Mutating an antibody Fv against a Hymenobacter rhodanese-like protein

The target, a rhodanese-like domain-containing protein from Hymenobacter: MVVLDVRTPEEFSTGHLRGAQNLNFRDPNFPSLLAGLDTTKTYVLYCASGNRSGKASVLMQEKGFRKLVNAGAYKDLKAAGVKTE

The starting Fv: VH: DVQLQESGPSLVKPSQTLSLTCSVTGDSVSPRAWSWIRKFPGNRLEYMGYVELSGGAYYNPSLKSRISITRDTSKNQYYLDLNSVTTEDTATYYCANLQQGYWGQGTLVTVSA VL: DIVLTQSPATLSVTPGNSVSLSCRASQSVYLVLHWYQQKSHESPRLLIKAAVVRESGIPSRFSGSGSGTDFTLSINSVETEDFGMYFCQQDVDDPSTFGGGTKLEIK

The predicted pose of the binder on its target:
Amino acid sequence: MVVLDVRTPEEFSTGHLRGAQNLNFRDPNFPSLLAGLDTTKTYVLYCASGNRSGKASVLMQEKGFRKLVNAGAYKDLKAAGVKTE
Amino acid sequence: DVQLQESGPSLVKPSQTLSLTCSVTGDSVSPRAWSWIRKFPGNRLEYMGYVELSGGAYYNPSLKSRISITRDTSKNQYYLDLNSVTTEDTATYYCANLQQGYWGQGTLVTVSA
Amino acid sequence: DIVLTQSPATLSVTPGNSVSLSCRASQSVYLVLHWYQQKSHESPRLLIKAAVVRESGIPSRFSGSGSGTDFTLSINSVETEDFGMYFCQQDVDDPSTFGGGTKLEIK
Repeated sequence: MVVLDVRTPEEFSTGHLRGAQNLNFRDPNFPSLLAGLDTTKTYVLYCASGNRSGKASVLMQEKGFRKLVNAGAYKDLKAAGVKTE
Repeated sequence: DVQLQESGPSLVKPSQTLSLTCSVTGDSVSPRAWSWIRKFPGNRLEYMGYVELSGGAYYNPSLKSRISITRDTSKNQYYLDLNSVTTEDTATYYCANLQQGYWGQGTLVTVSA
Repeated sequence: DIVLTQSPATLSVTPGNSVSLSCRASQSVYLVLHWYQQKSHESPRLLIKAAVVRESGIPSRFSGSGSGTDFTLSINSVETEDFGMYFCQQDVDDPSTFGGGTKLEIK
């Protein structure tokens, strides 16, 4: 299982879910960056509002990723007690 | 608007093959296309397996290779075959797209001599 | 297989009161835990995905919390339409597994 924070590096550096990997959705190379990921793993995606993670989910589905969960907004996850760092 | 409907016999004799069809209408563009889940008497749910749009399938090891899940994309239909059934296979059978949260109505299959 | 243990098995409540339903996993499922409602003669209905995310169209009185191994579904001010079975499901490992359910019934 992999947790993807699809926010910018700047957003990520101000606080993120514990153990999350940052993969910036707004990077022009984002589709290419997906090629290095194992498509058989489960991915939990989040961003600031859920919009970027929703769009990233759709693109990853098209590229054959098996299990994708759009977990929505970072603030909501933090408020719900998910550990951050 | 996606709809799933299970169909097949409601009564199967022990040792026979239980065969069900899931008919899908509407848009269904999920890469983890269609799963089969059953609910036993007493409300226990068991995940049986899935078939992907590509034709690749996964089967729960608990079914000991008795299970086959296949598809016919020209008909938008998905099939469950469960071989060598016993009375312990009596359950309500559902097809589902779990990623999108769509479930069929379920069909009760009774295995009885 | 990951075992999900739901408690209590039956929960009797007067409409208007609030309740909490527990789901405990035998190993960490992180956030990949979903909550379903199933009323008599109906298919399961997805309520909460990813432990905490309410599905579209689900009333705000339903909320989910937890991560890892301990999860809670909360229902504020239970309405008569809420009675039925509630299941948790993990989808982090194959096979996906379900909890044994909690029956919510009128007191």

The heavy chain meets the target at Gln61, in a helix, and Arg66, in a loop. The light chain covers a largely nonpolar surface of target Met1, Val3, Thr42, Val44, Ala71, Ala80 and Val82, and its Asp91 and Asp94 pair with target Lys67. Numbering is sequential along each chain. All structures and binding outcomes here are computed, and none is measured. The baseline is the best design so far.

Heavy Ala33 has no steady target contact, and heavy Gln99 hydrogen bonds to target Gln61. Would Ala33Leu with Gln99Asn give a better predicted binder?

Result: Yes, a better one, and both mutations enter the baseline. Leu33 packs against target Arg66, while the shorter Asn99 hydrogen bonds to that residue's backbone. Holding Arg66 in two ways probably helps, though neither mutation is tested alone.

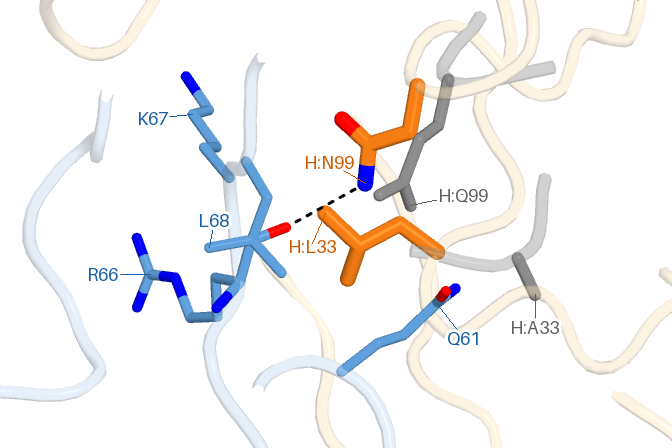
Heavy Gln99Asn and Ala33Leu near target Gln61, Arg66, Lys67 and Leu68, with old side chains gray, new ones orange and target residues blue. Only one of the repeated predictions is pictured each time, with dashes for its possible hydrogen bonds; a bond that most other predictions lack is treated as absent in the text.

Heavy Ser30 makes no lasting contact, and heavy Tyr50 hydrogen bonds to target Arg66. Should I expect Ser30Lys with Tyr50Leu to leave binding intact, or change it?

Result: Predicted binding stays about the same, so the baseline stands. Neither new residue holds a contact, suggesting that the tyrosine's hydrogen bond is dispensable.

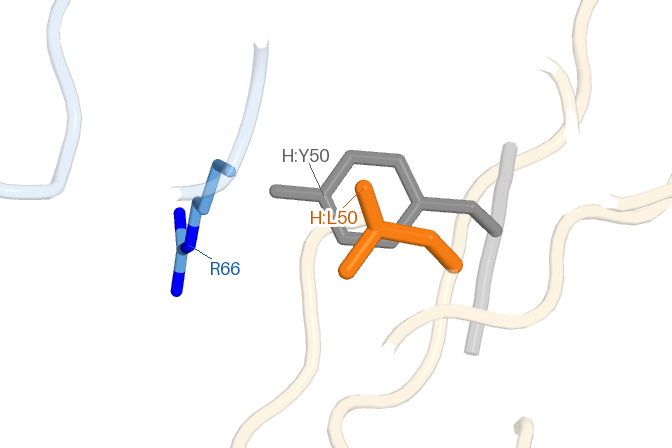
Heavy Tyr50Leu beside target Arg66.

Light Tyr30, in CDR-L1, rests on target Met1 and Val3. How does Tyr30Ile affect affinity?

Result: Predicted affinity falls sharply, and the baseline is kept. The complex cannot be placed with confidence, so new contacts are unknown. Being nonpolar is apparently not enough here.

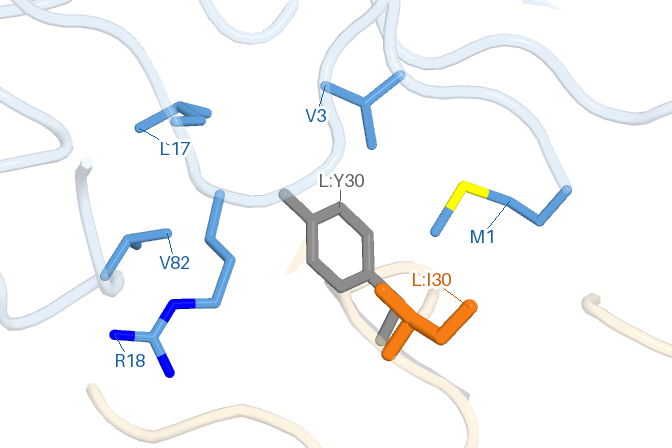
Light Tyr30Ile with target Met1, Val3, Leu17, Arg18 and Val82.

Heavy Leu33 lies against target Arg66, and light Val53 against target Ala71. What does heavy Leu33Pro with light Val53Ile do to affinity?

Result: It lowers predicted affinity, and both are dropped. Ile53 still touches Ala71, but the compact proline loses Arg66. Either mutation could be responsible.

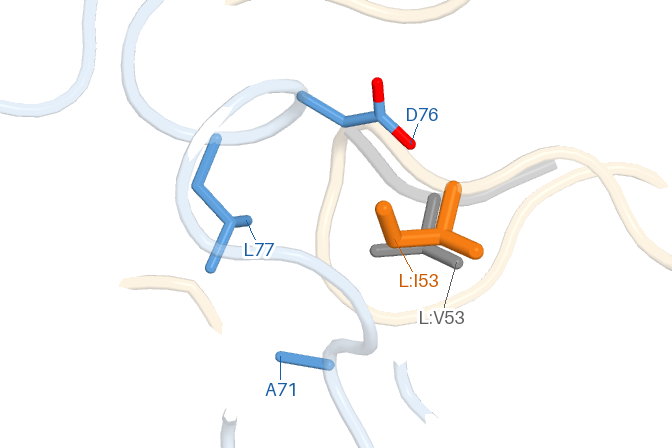
Light Val53Ile near target Ala71, Asp76 and Leu77.

Heavy Pro31 grazes target Gln61, and light Tyr30 covers target Met1 and Val3. Is the variant with heavy Pro31Thr and light Tyr30Ala a poorer binder than the baseline?

Result: Yes, it is predicted to be poorer and is set aside. Thr31 makes no steady contact, Ala30 reaches only Met1, and light Ala50 leaves target Ala71. Reduced nonpolar coverage may be the cost.

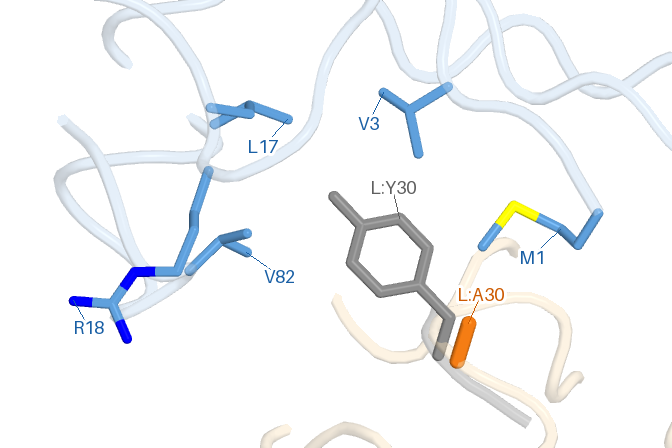
Light Tyr30Ala with target Met1, Val3, Leu17, Arg18 and Val82.

Light Tyr30 sits on target Met1 and Val3, and light Val32 on target Thr42. Would Tyr30Phe with Val32Ile give a better binder?

Result: No, a worse one by prediction, so the baseline holds. Phe30 spreads over target Met1, Val3, Val44 and Val82, and Ile32 moves to Met1 and Val44, while light His34 loses target Val69. The wider packing does not explain the decline; the missing hydroxyl or the bulkier isoleucine might.

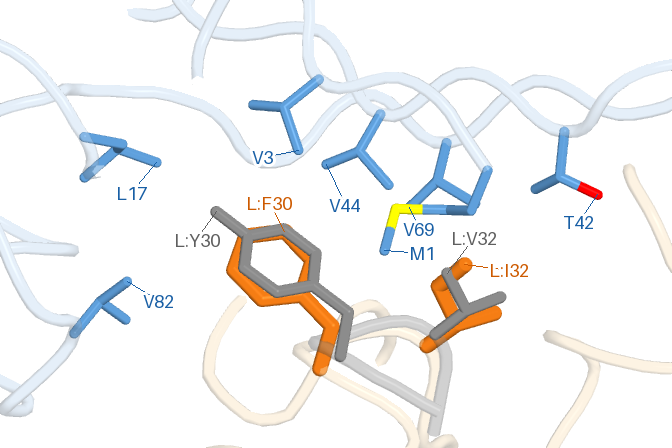
Light Tyr30Phe and Val32Ile among target Met1, Val3, Thr42, Val44, Val69 and Val82.

Light Val53, in CDR-L2, touches target Ala71. Should I expect Val53Ile alone to preserve binding, or change it?

Result: It changes predicted binding for the worse and is discarded. Ile53 keeps Ala71, but light His34 again loses target Val69, so the extra carbon may disturb a close fit. This mutation could also account for the earlier decline alongside Leu33Pro.

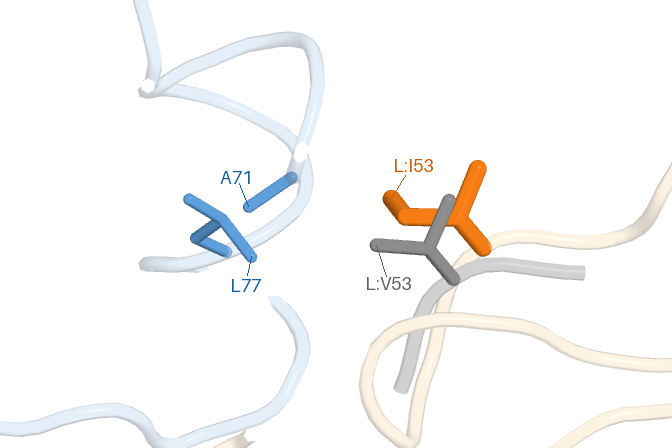
Light Val53Ile beside target Ala71 and Leu77.

Heavy Leu33 contacts target Arg66, and light Ala50 contacts target Ala71. What is the effect of heavy Leu33Tyr with light Ala50Gly on affinity?

Result: There is no discernible predicted effect, and the baseline stays. Tyr33 lies along target Gly64, Phe65 and Arg66 and hydrogen bonds to the Gly64 backbone, while Gly50 only brushes target Val69. Heavy Arg32 loses contacts with target Gln61, and light Val52 leaves target Ala80. Gains and losses may cancel.

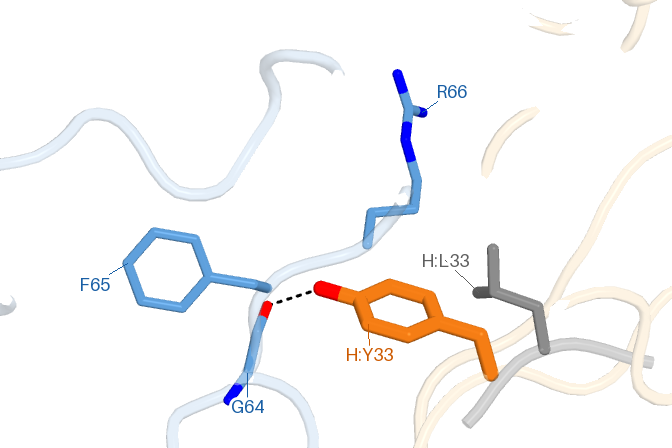
Heavy Leu33Tyr with target Gly64, Phe65 and Arg66.

Heavy Leu53, in CDR-H2, has no stable contact, and light Asp93 just reaches target Lys67. What does heavy Leu53Val with light Asp93Glu do to affinity?

Result: It raises predicted affinity, and both join the baseline. Val53 packs on target Gly64 and Glu93 skims target Thr42, although heavy Arg32 loses a hydrogen bond to the target Gln61 backbone. Glycine lacks a side chain and may let a compact valine sit close, but the credit cannot be divided.

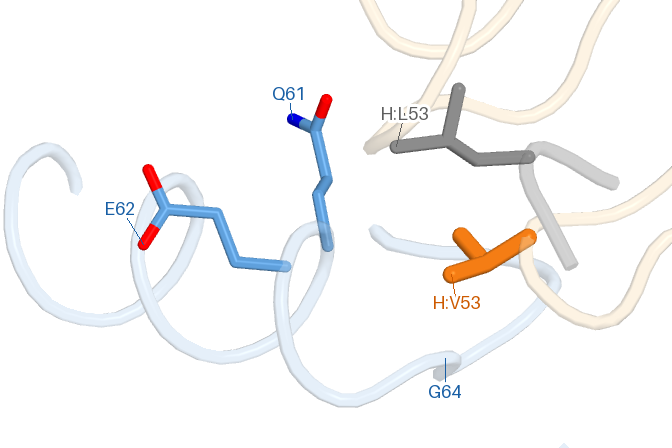
Heavy Leu53Val near target Gln61, Glu62 and Gly64, with the old binder overlaid on the new pose.

Heavy Arg32 hydrogen bonds to target Gln61, and light Tyr30 packs against target Met1 and Val3. Is the variant with heavy Arg32Gln and light Tyr30Val a poorer binder?

Result: Yes, far poorer in the prediction, and neither is kept. Gln32 still engages Gln61, including its backbone, but Val30 retains only Met1, and light Val92 loses its backbone hydrogen bond to target Thr42. The damage resembles that from Tyr30Ile, though losing arginine's charge may contribute.

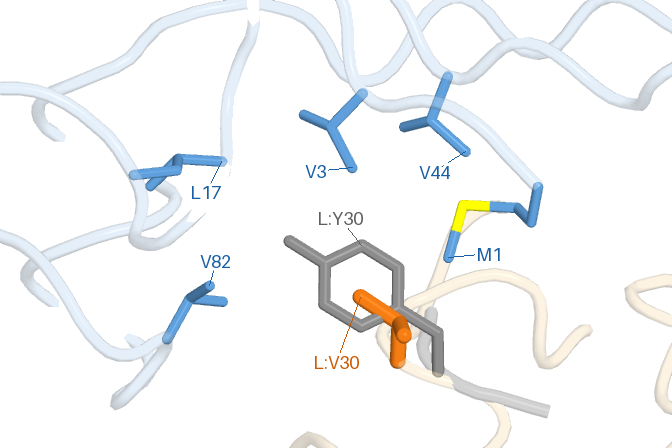
Light Tyr30Val with target Met1, Val3, Leu17, Val44 and Val82.

Light Leu31 touches target Val82. Light Asp91, in CDR-L3, packs and forms a salt bridge with target Lys67, and its backbone hydrogen bonds to target Thr42. Would Leu31Gln with Asp91Pro give a better binder?

Result: No, a much worse predicted binder, so the baseline remains. Gln31 only grazes target Met1, Pro91 is left with a backbone hydrogen bond to Lys67, and light Tyr30 slips off target Val3. Losing both a charge pair and nonpolar packing is the likely cause.

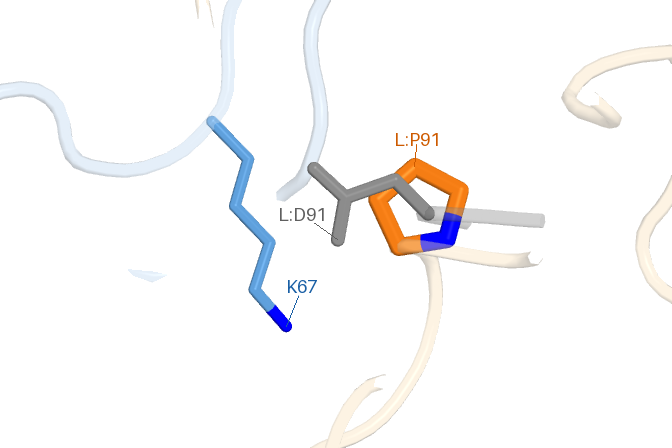
Light Asp91Pro beside target Lys67.

Heavy Pro31, in CDR-H1, now rests against target Glu62. Should I expect Pro31Lys to leave binding intact, or change it?

Result: Predicted binding changes greatly for the better, and Lys31 enters the baseline. It too packs on Glu62, but neighboring heavy Arg32 gains a salt bridge to Glu62 and a hydrogen bond to the target Val58 backbone. Heavy Gln100 meets target Gln61, while light Asp91 loses its bond to target Thr42. Lysine's charge suits the acidic glutamate, and replacing proline may also let the loop reposition Arg32.

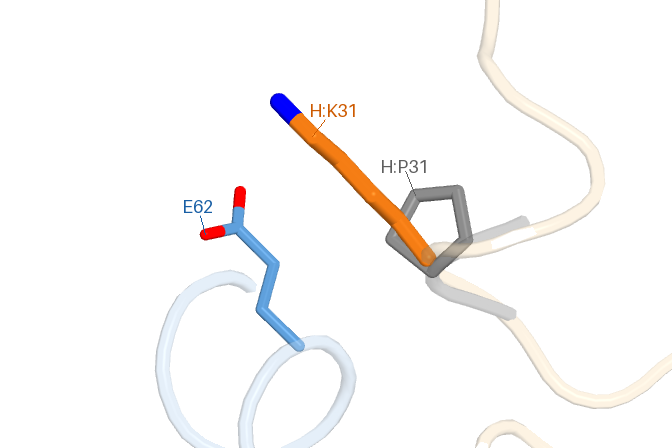
Heavy Pro31Lys beside target Glu62.

Heavy Asn99, in CDR-H3, hydrogen bonds to the backbone of target Arg66 and Leu68, and light Tyr30 covers target Met1, Val3 and Val44. How does heavy Asn99Phe with light Tyr30Asp affect affinity?

Result: Predicted affinity decreases, and the baseline is unchanged. Phe99 packs against target Ser57, Gln61 and Leu68, but its ring cannot replace the amide's hydrogen bonds. Asp30 keeps only Met1, and its charge probably suits that nonpolar patch poorly. Either loss could matter.

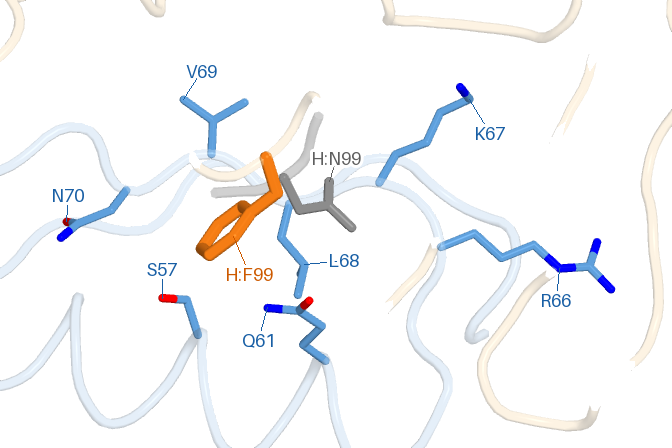
Heavy Asn99Phe with target Ser57, Gln61 and Arg66 through Asn70.

Heavy Tyr50 is now at the fringe of target Arg66, and light Ala50 sits against target Ala71. What does heavy Tyr50Trp with light Ala50Tyr do to affinity?

Result: It lowers predicted affinity steeply, and both are dropped. No reliable pose emerges, so the contacts offer no explanation. A ring may not fit where alanine sat, though the tryptophan could also crowd the interface.

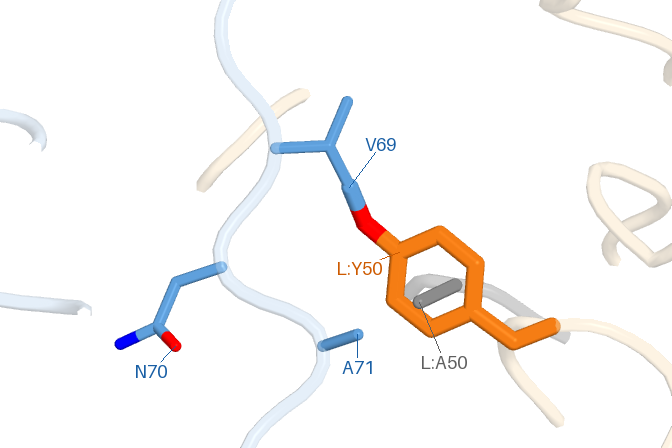
Light Ala50Tyr near target Val69, Asn70 and Ala71.

Heavy Leu33 packs against target Arg66, and heavy Val53 against target Gly64. Is the variant with heavy Leu33Tyr and Val53Gln a poorer binder?

Result: Yes, it is predicted to be far poorer and is not kept. Tyr33 stays on Arg66, and Gln53 touches Gly64 and hydrogen bonds to the target Gln61 backbone. However, heavy Arg32, Asn99 and Gln100 lose their links to target Val58, Leu68 and Gln61, respectively. Tyr33 was tolerated in an earlier combination, so Gln53, or the two larger residues together, may displace the neighboring loops.

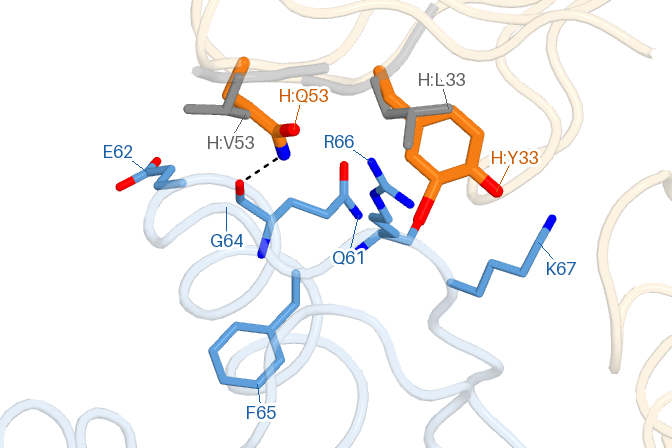
Heavy Val53Gln and Leu33Tyr with target Gln61, Glu62 and Gly64 through Lys67.

The best design carries heavy Pro31Lys, Ala33Leu, Leu53Val and Gln99Asn, plus light Asp93Glu. It has a confidently modelled interface and is predicted to bind far better than the start.

Its sequence: VH: DVQLQESGPSLVKPSQTLSLTCSVTGDSVSKRLWSWIRKFPGNRLEYMGYVEVSGGAYYNPSLKSRISITRDTSKNQYYLDLNSVTTEDTATYYCANLNQGYWGQGTLVTVSA VL: DIVLTQSPATLSVTPGNSVSLSCRASQSVYLVLHWYQQKSHESPRLLIKAAVVRESGIPSRFSGSGSGTDFTLSINSVETEDFGMYFCQQDVEDPSTFGGGTKLEIK

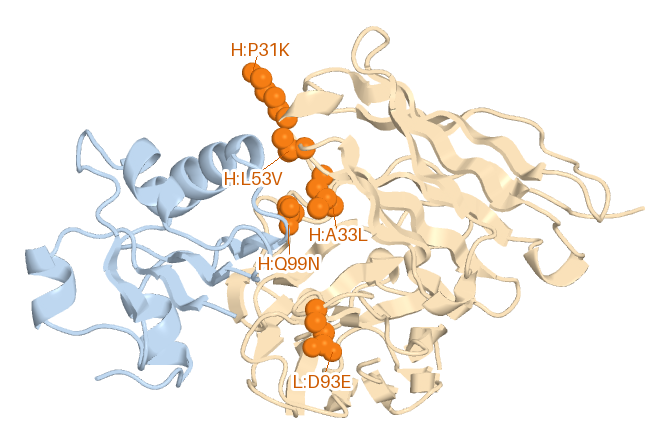
The final complex, with the target pale blue, the binder pale orange and side chains that differ from the start as orange spheres.

What does this target want from a binder? On the heavy chain, the predictions favor positive Lys31 and Arg32 facing target Glu62, with Lys31 the clearest single gain. They also favor leucine at 33 against target Arg66, compact valine at 53 against target Gly64, and a short amide at 99 to bond with the target backbone at Arg66 and Leu68, although these arrived in paired mutations.

On the light chain, they favor Tyr30 over target Met1, Val3 and Val44; every design replacing it fares worse. Nonpolar Leu31 suits target Val82, small Ala50 and Val53 suit target Ala71, and acidic Asp91 and Asp94 complement target Lys67. The predictions argue against adding bulk near Ala71, giving up the Asp91 salt bridge, or accepting new contacts that cost neighboring residues their hold.